Mutating a minibinder against a cupin domain protein

The target is a cupin type-1 domain-containing protein from Dacrymycetaceae.

Target sequence: MGMKRIVTGHASTCTPGKEPVVKILINGEPSYTSHANTVQIAQVWQTHGTPTHVQGEKDETEGANPNAIVVQDGSNMRWGELQPGAFVAMHRTSSVDYNIMTHGTIALVTPKEELDPSDIPTDLNDPRLEHTLASQGDVIIQRGTLHGWLNKGDVPAAWVSVILPADSYKTAEGETVKDGFWAKRSA

Starting binder sequence: DEAYSVTPEVAPDVDYRDVNLDFLFFDGDEAVVVYSNAGEERTIRIPVSDFEDNDGSVTLYITKDSERR

This is the structural model for those sequences.
């Protein structure tokens, strides 16, 4: 279905002592990237540095990697939509992701038992995985966890993410878990 | 159906925290891996045969200026 972003800024001139005029720098849809006609993503906004920057009129998504998840030393705000039956394979990024459901219902797919790292399931219905449903208005906070996404419903599922880089997760034994993707290819 | 994975490893002068695997998808006989190092986006195409020669897995070795498998 898509989304609209509204990005504000200040006019470049202001009478001393006055509150500046607000400009609406962007009021429209982001650029979409489609995968397999069933998954759509868009970069919505990015920040660099902490504290971040509010000067200027640059669209911080211009020239950005259209597939980016984690933006180092900053944040990445993105939108995603899965058609009915679509999925995103099991993966991990070293990040904290704030995901807000905007439409439909998604299954968050996670391991319910310890897995051999060489045998991560690629079928999201594998019995070693569990499904946690989230619907419009629900929030999912990913904390560097291995997960997949599956739309088991009959309407599109969409959400907005704000993604912050994190140190890699280390087990109690001091082992760093791998980032990566574990995907099935149909022949 | 065939199961494939990509995981990163880094050269000693690359900080693993600067490396992100952004996406993996398949285009015909190639896997397309989008990744970044220190904010610089890169895309590499890996023949599916490389995965098949290594039990479905490719380790992407990332150096300061390049990558290899």
């Amino acid at each position: 279905m898509g989304m609209k972003r509204i990005v504000t800024g200040h006019a470049s001139t202001c009478t001393p002592g006055k509150e500046p005029v607000v400009k609406i720098l962007i009021n429209g849809e982001p650029s979409y990237t489609s995968h397999a006609n069933t998954v759509q993503i868009a970069q919505v906004w990015q920040t660099h540095g902490t504290p971040t920057h509010v000067q200027g009129e640059k669209d911080e998504t211009e020239g950005a990697n259209p597939n980016a998840i984690v933006v180092q030393d900053g944040s990445n705000m993105r939108w995603g939509e899965l058609q009915p039956g679509a999925f995103v394979a099991m993966h991990r990024t070293s990040s904290v992701d704030y995901n807000i459901m905007t439409h439909g219902t998604i299954a968050l797919v996670t391991p319910k038992e310890e897995l051999d790292p060489s045998d991560i399931p690629t079928d999201l219905n594998d019995p070693r995985l569990e499904h946690t449903l989230a619907s419009q208005g629900d929030v999912i906070i990913q904390r560097g966890t291995l997960h997949g996404w599956l739309n088991k419903g009959d309407v599109p599922a969409a959400w907005v993410s704000v993604i912050l880089p994190a140190d890699s997760y280390k087990t109690a034994e001091g082992e760093t878990v791998k980032d990566g993707f574990w995907a099935k290819r149909s022949a | 159906d065939e199961a494939y994975s990509v995981t990163p490893e880094v050269a000693p002068d690359v900080d693993y925290r600067d490396v992100n695997l952004d996406f993996l998808f398949f285009d015909g006989d190639e896997a397309v891996v989008v990744y970044s190092n220190a904010g610089e986006e890169r895309t590499i195409r890996i023949p599916v045969s490389d995965f098949e020669d290594n039990d479905g897995s490719v380790t992407l070795y990332i150096t300061k200026d390049s990558e290899r498998r």

All structures and outcomes here are computed predictions, not measurements, and real binding may differ.

Design 1. The starting binder has no reliable placement on the target. What do D1F and E2Q do at its N-terminus?

Result: Predicted binding is weaker, and the starting sequence remains the working design. Neither version docks reliably, so contacts cannot explain the difference.

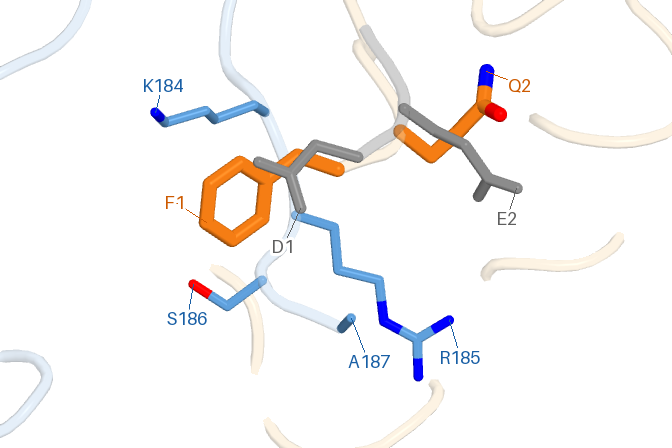
D1F and E2Q with target K184 to A187; old side chains are gray, new ones orange and target residues blue. Only one of the repeated predictions is pictured each time, with dashes for its possible hydrogen bonds; the description keeps to bonds found in a majority of the models.

Design 2. What about F23Y in binder strand 2 and S57T in strand 5?

Result: The pair is predicted to be tolerated, with little change and still no dependable placement. It is not kept.

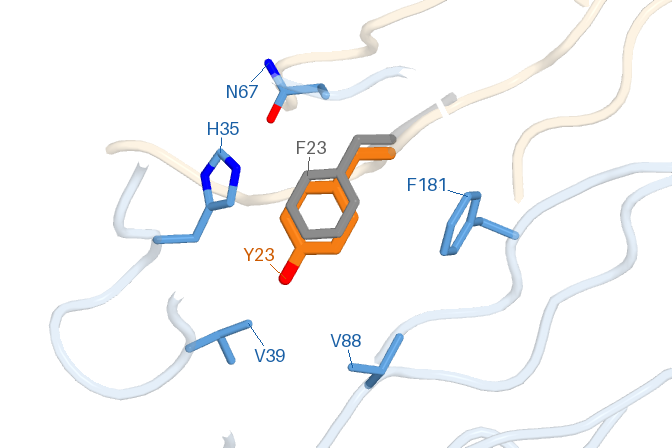
F23Y with target H35, N67 and F181.

Design 3. What follows from A3S in binder strand 1 and E41A in strand 4?

Result: Predicted binding is stronger, and this becomes the working design. A defined interface appears, where S3 hydrogen-bonds to target T122 and A41 rests against target N65. Either the added hydroxyl or the smaller, uncharged side chain could be responsible.

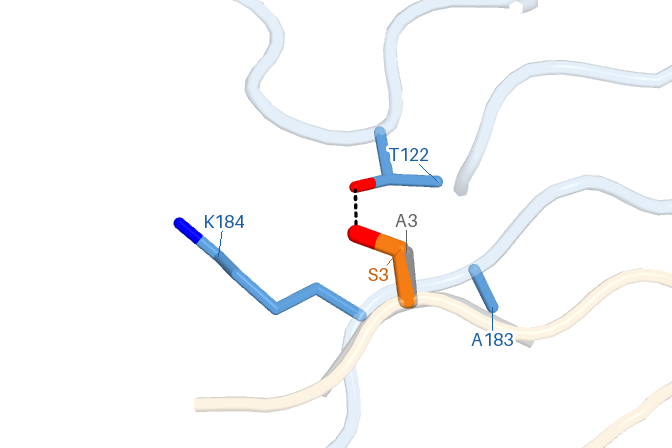
A3S with target T122, A183 and K184.

Design 4. Binder Y4 pairs its backbone with target A183 and leans on target R185, which the binder's loop residue D29 grazes. How do Y4F and D29E fare?

Result: The predicted effect is negative, and the placement becomes uncertain. The tyrosine hydroxyl may matter, though the longer acid could also be at fault.

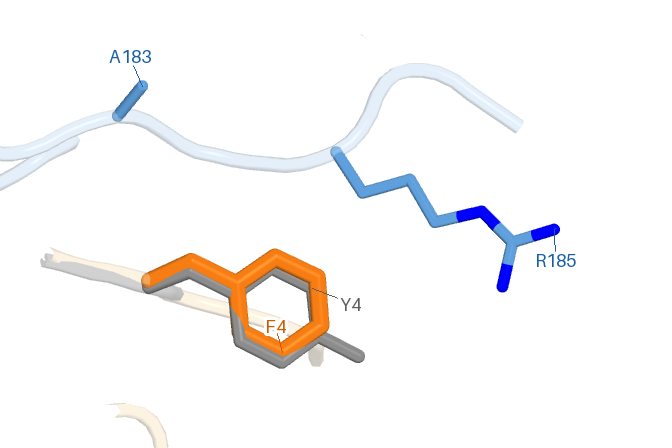
Y4F with target A183 and R185.

Design 5. Binder E9 forms a salt bridge with target K178. What if E9D accompanies Y4D, beside target R185?

Result: Predicted binding is much weaker, with no reliable docking. Aspartate could complement arginine's charge, but it probably cannot replace the broad surface of tyrosine. The share of E9D is unclear.

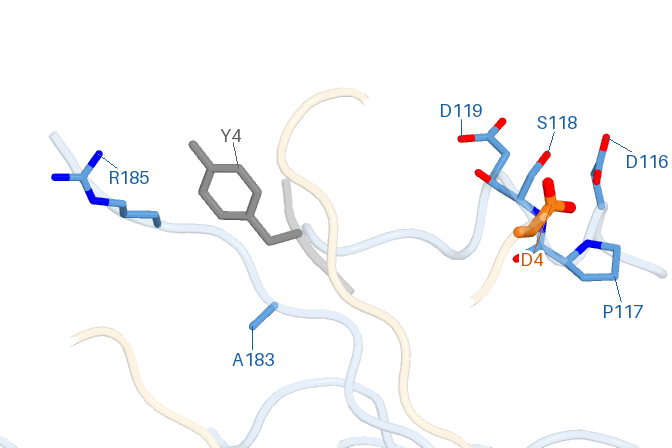
Y4D, overlaid on the earlier pose, with target D116 to D119, A183 and R185.

Design 6. In binder strand 2, F23 touches target H35, and L24 touches target F181 and A183. What do F23M and L24E do?

Result: They are predicted to be very damaging, and the defined interface disappears. A likely cost is putting glutamate's charge against a nonpolar patch.

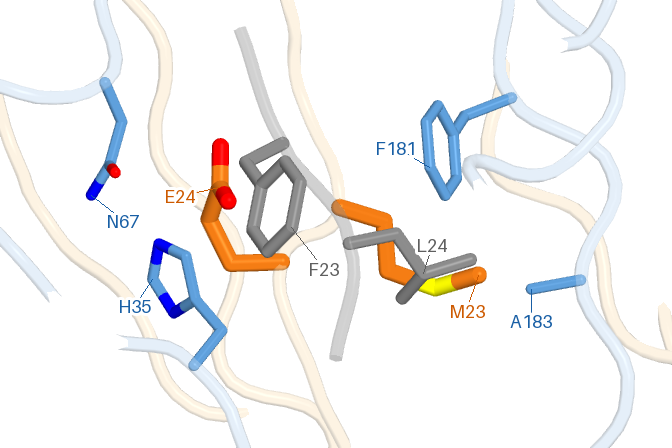
L24E and F23M with target H35, N67, F181 and A183.

Design 7. Binder Y4 and F26 lie against target R185, while Y16 hydrogen-bonds to target D179 and N20 to target V70 and Q72. What happens with Y4S, Y16W, N20E and F26L?

Result: The predicted effect is strongly negative, leaving no trustworthy placement. Losing both rings beside the arginine may contribute, but no single mutation can be blamed.

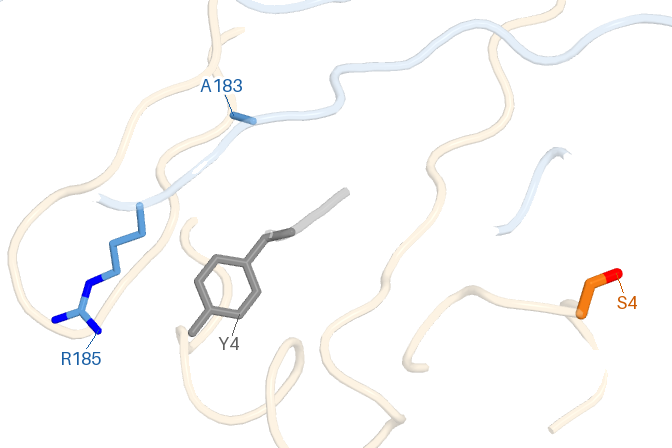
Y4S, overlaid on the earlier pose, with target A183 and R185.

Design 8. Binder D1 makes a salt bridge with target K184, S5 meets target W182, and L24 meets target F181 and A183. How do D1S, S5E and L24M fare?

Result: Predicted binding is weaker, and docking is uncertain. Removing a charge pair or placing an acid against tryptophan could each be costly.

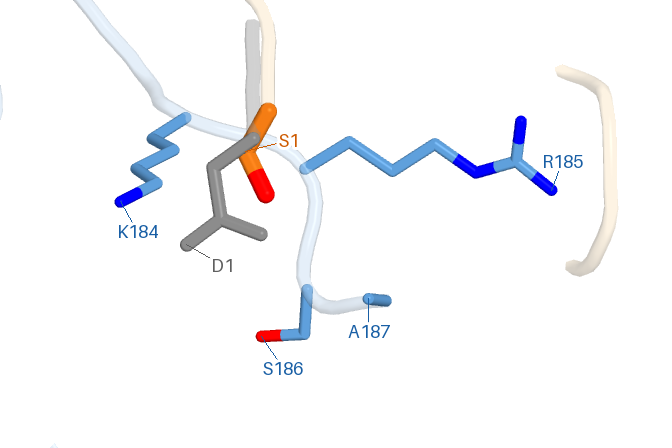
D1S with target K184 to A187.

Design 9. Binder V34, in strand 3, skims target N65 and N67. What if V34L joins N20T, F23I and D29A, at the positions facing target V70, H35 and R185 respectively?

Result: The set is predicted to be highly damaging. Without a reliable complex the cause is unclear, although branched side chains may fit strand 2 poorly at these sites.

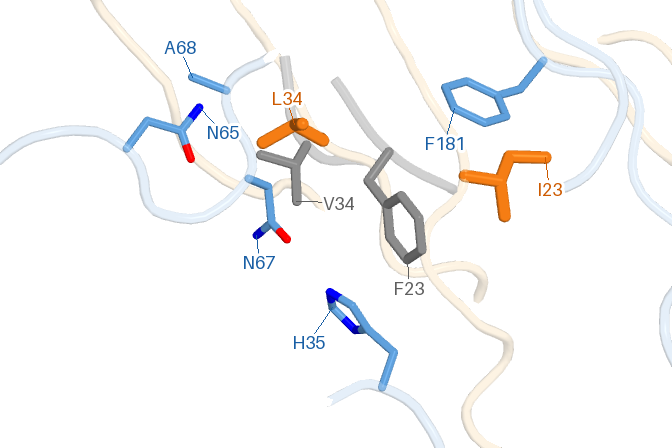
F23I and V34L, overlaid on the earlier pose, with target H35, N65 and N67.

Design 10. Binder N20 hydrogen-bonds to target Q72 and the backbone of target V70, and F23 rests on target H35. What do N20S and F23A do?

Result: Predicted binding is much stronger, giving a new working design. S20 only brushes its two partners, A23 meets target N67, and binder L21 gains contact with target F181. Binder R17 loses a backbone hydrogen bond to target Q72. Smaller side chains may let strand 2 settle more comfortably, outweighing the lost bonds.

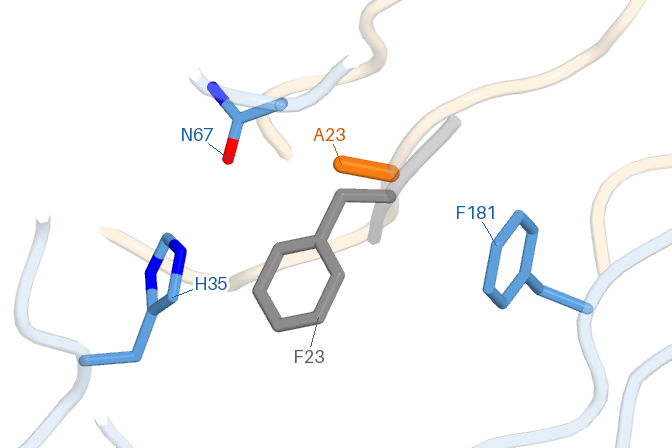
F23A with target H35, N67 and F181.

Design 11. Binder E2 pairs its backbone with target R185, and Y16, in a loop, now just reaches target S168. What follows from E2Q and Y16F?

Result: The predicted effect is negative. Q2 keeps the pairing, and F16 sits against target S168. Despite gains elsewhere, binder L21 leaves target F181 and binder D22 loses its hydrogen bond to target N65. Those losses, or the missing charge near the arginine, may explain the decline.

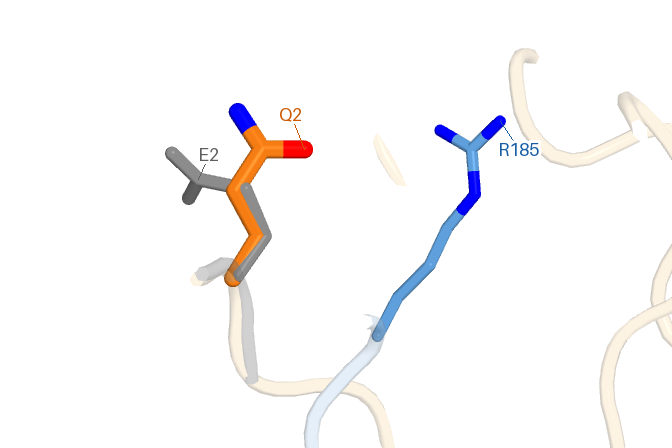
E2Q with target R185.

Design 12. Binder D1 lies against target K184 and S186, with E2 alongside target R185. What about D1Q and E2K?

Result: Predicted binding is far weaker, although the same contacts persist. Charge is the likely reason, since two acids disappear and a lysine arrives beside two positive target residues.

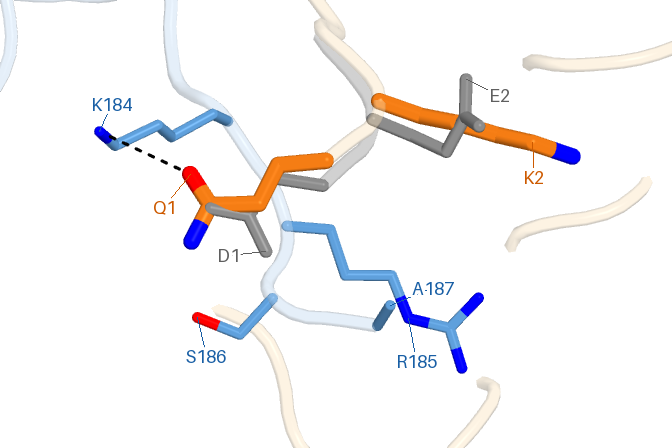
D1Q and E2K with target K184 to A187.

Design 13. Binder P8 touches target D179, S36 grazes target N65, and S57 has no consistent partner. How do P8L, S36T and S57R fare?

Result: They are predicted to be advantageous, and all enter the working design. L8 forms a backbone hydrogen bond with target D179, plausibly because leucine has the amide hydrogen that proline lacks. T36 remains marginal, R57 reaches target S118, and binder Y16 gains a hydrogen bond to target D167, so the credit may be shared.

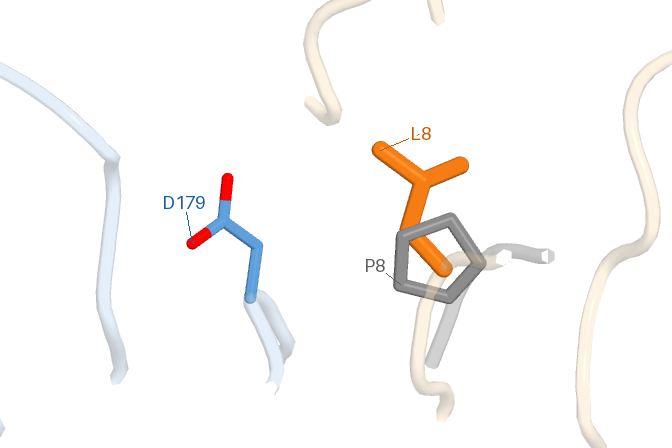
P8L with target D179.

Design 14. Binder D1 skims target K184 to A187, S3 hydrogen-bonds to target T122, and S5 and F26 touch target W182 and R185 respectively. What do D1W, S3Y, S5I and F26S do?

Result: The predicted effect is strongly negative, with no dependable docking. Bulkier residues may crowd strand 1, while serine removes the ring at position 26.

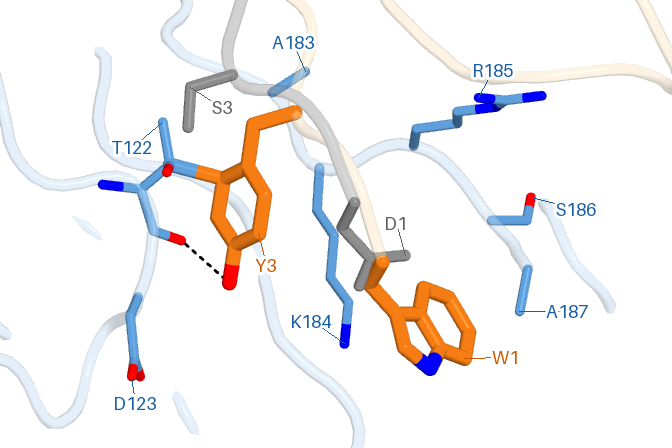
S3Y and D1W with target T122, D123 and A183 to A187.

Design 15. Binder V6 and G28 make backbone hydrogen bonds to target F181 and R185 respectively. D22 hydrogen-bonds to target N65, and F26 leans on target R185. What happens with V6Q, D22M, F26V and G28W?

Result: Predicted binding is much weaker, and the placement is unresolved. Methionine probably cannot replace aspartate's hydrogen bond, and tryptophan may strain a loop shaped by glycine.

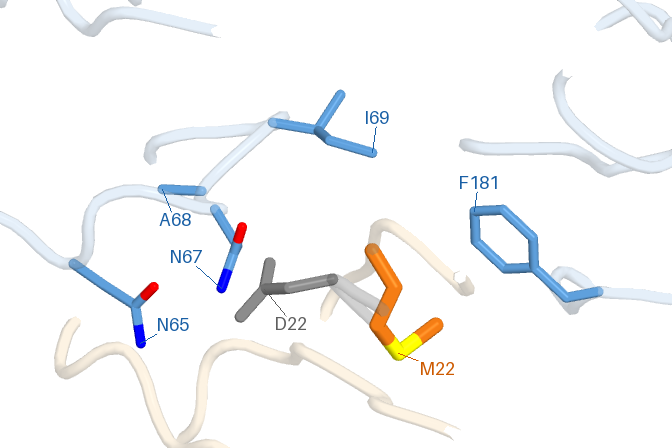
D22M with target N65, N67 and A68.

Design 16. In a binder loop, R17 forms a salt bridge with target D167, while R57 in strand 5 touches target S118. What do R17E and R57D do?

Result: These reversals are predicted to be very damaging. E17 hydrogen-bonds to target S168 but sits close to the like charge of target D167, and D57 has no lasting contact. Binder Y16, V19 and D22 lose hydrogen bonds, though S20 gains one. Repulsion replacing attraction probably contributes.

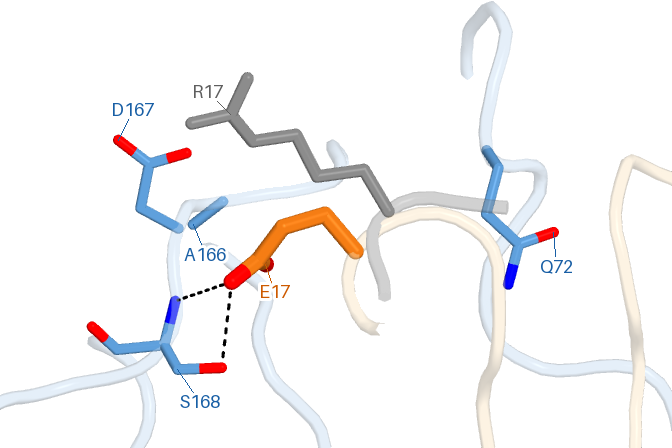
R17E with target Q72, D167 and S168.

Design 17. Binder S20 now hydrogen-bonds to the backbone of target V70, and F26 still meets target R185. What about S20E and F26L?

Result: Predicted binding is far weaker, without a reliable complex. Design 7 shared both new residues, suggesting that glutamate fits position 20 poorly, that position 26 needs its ring, or both.

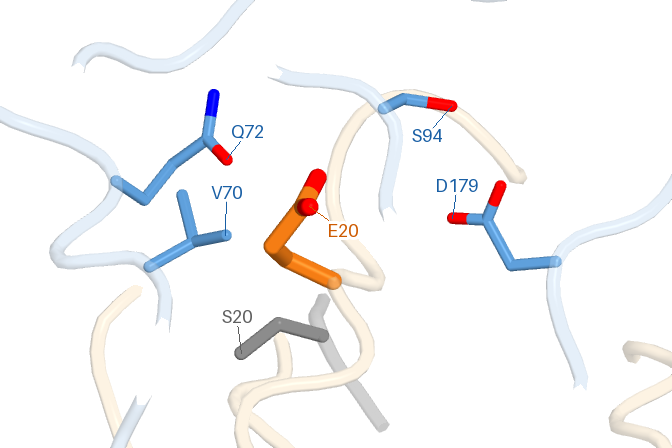
S20E with target V70, Q72, S94 and D179.

Design 18. Binder E9 pairs with target K178, and L24 touches target F181. In the binder's helix, V48 meets target R185 and D53 has no regular partner. How do E9D, L24F, V48L and D53A fare?

Result: The predicted effect is positive, and all are kept. D9 retains the salt bridge, L48 retains the arginine contact, and A53 stays unengaged. F24 spans target F181 and A183, while binder V6 gains packing against the former and F26 against the latter. The larger ring may fill this nonpolar patch better. The presence of E9D also suggests that Y4D was the main problem in design 5.

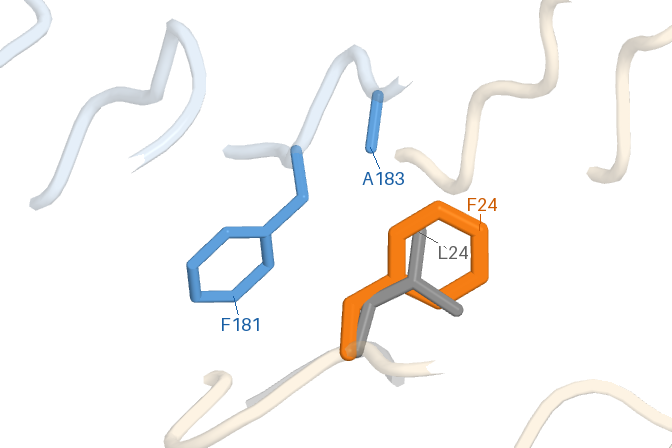
L24F with target F181 and A183.

Design 18 is the best overall, with much stronger predicted binding than the start. It carries A3S, P8L, E9D, N20S, F23A, L24F, S36T, E41A, V48L, D53A and S57R.

Final binder sequence: DESYSVTLDVAPDVDYRDVSLDAFFFDGDEAVVVYTNAGEARTIRIPLSDFEANDGRVTLYITKDSERR

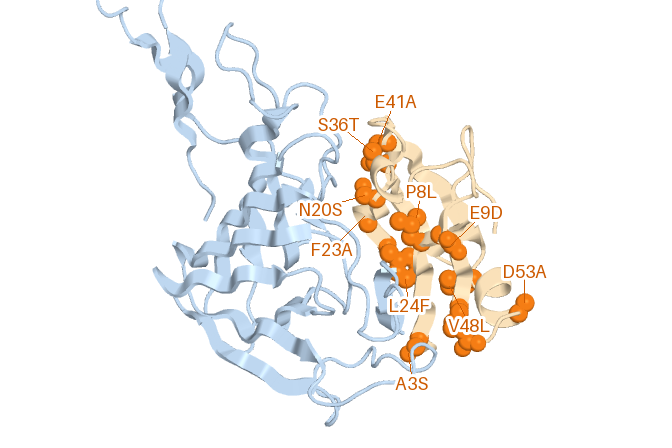
The final complex, with the target pale blue, the binder pale orange and side chains that differ from the start as orange spheres.

The predictions favor a binder whose first strand pairs through backbone positions 2, 4, 6 and 8 with target R185, A183, F181 and D179, with leucine rather than proline at 8. Nonpolar binder residues V6, L21, F24 and F26 cover target F181 and A183, while Y4, F26 and L48 lie against target R185. Complementary charges border this core: acids at binder positions 1, 2 and 9 face target K184, R185 and K178, and arginine at 17 faces target D167. Small residues are favored at binder positions 3, 20, 23 and 41, along with aspartate at 22 for its hydrogen bond to target N65.

Because the mutations come in groups, each preference is an inference. The predictions argue against removing the binder's N-terminal acids, reversing the charge at 17, placing glutamate at 20 or 24, and replacing Y4 or F26.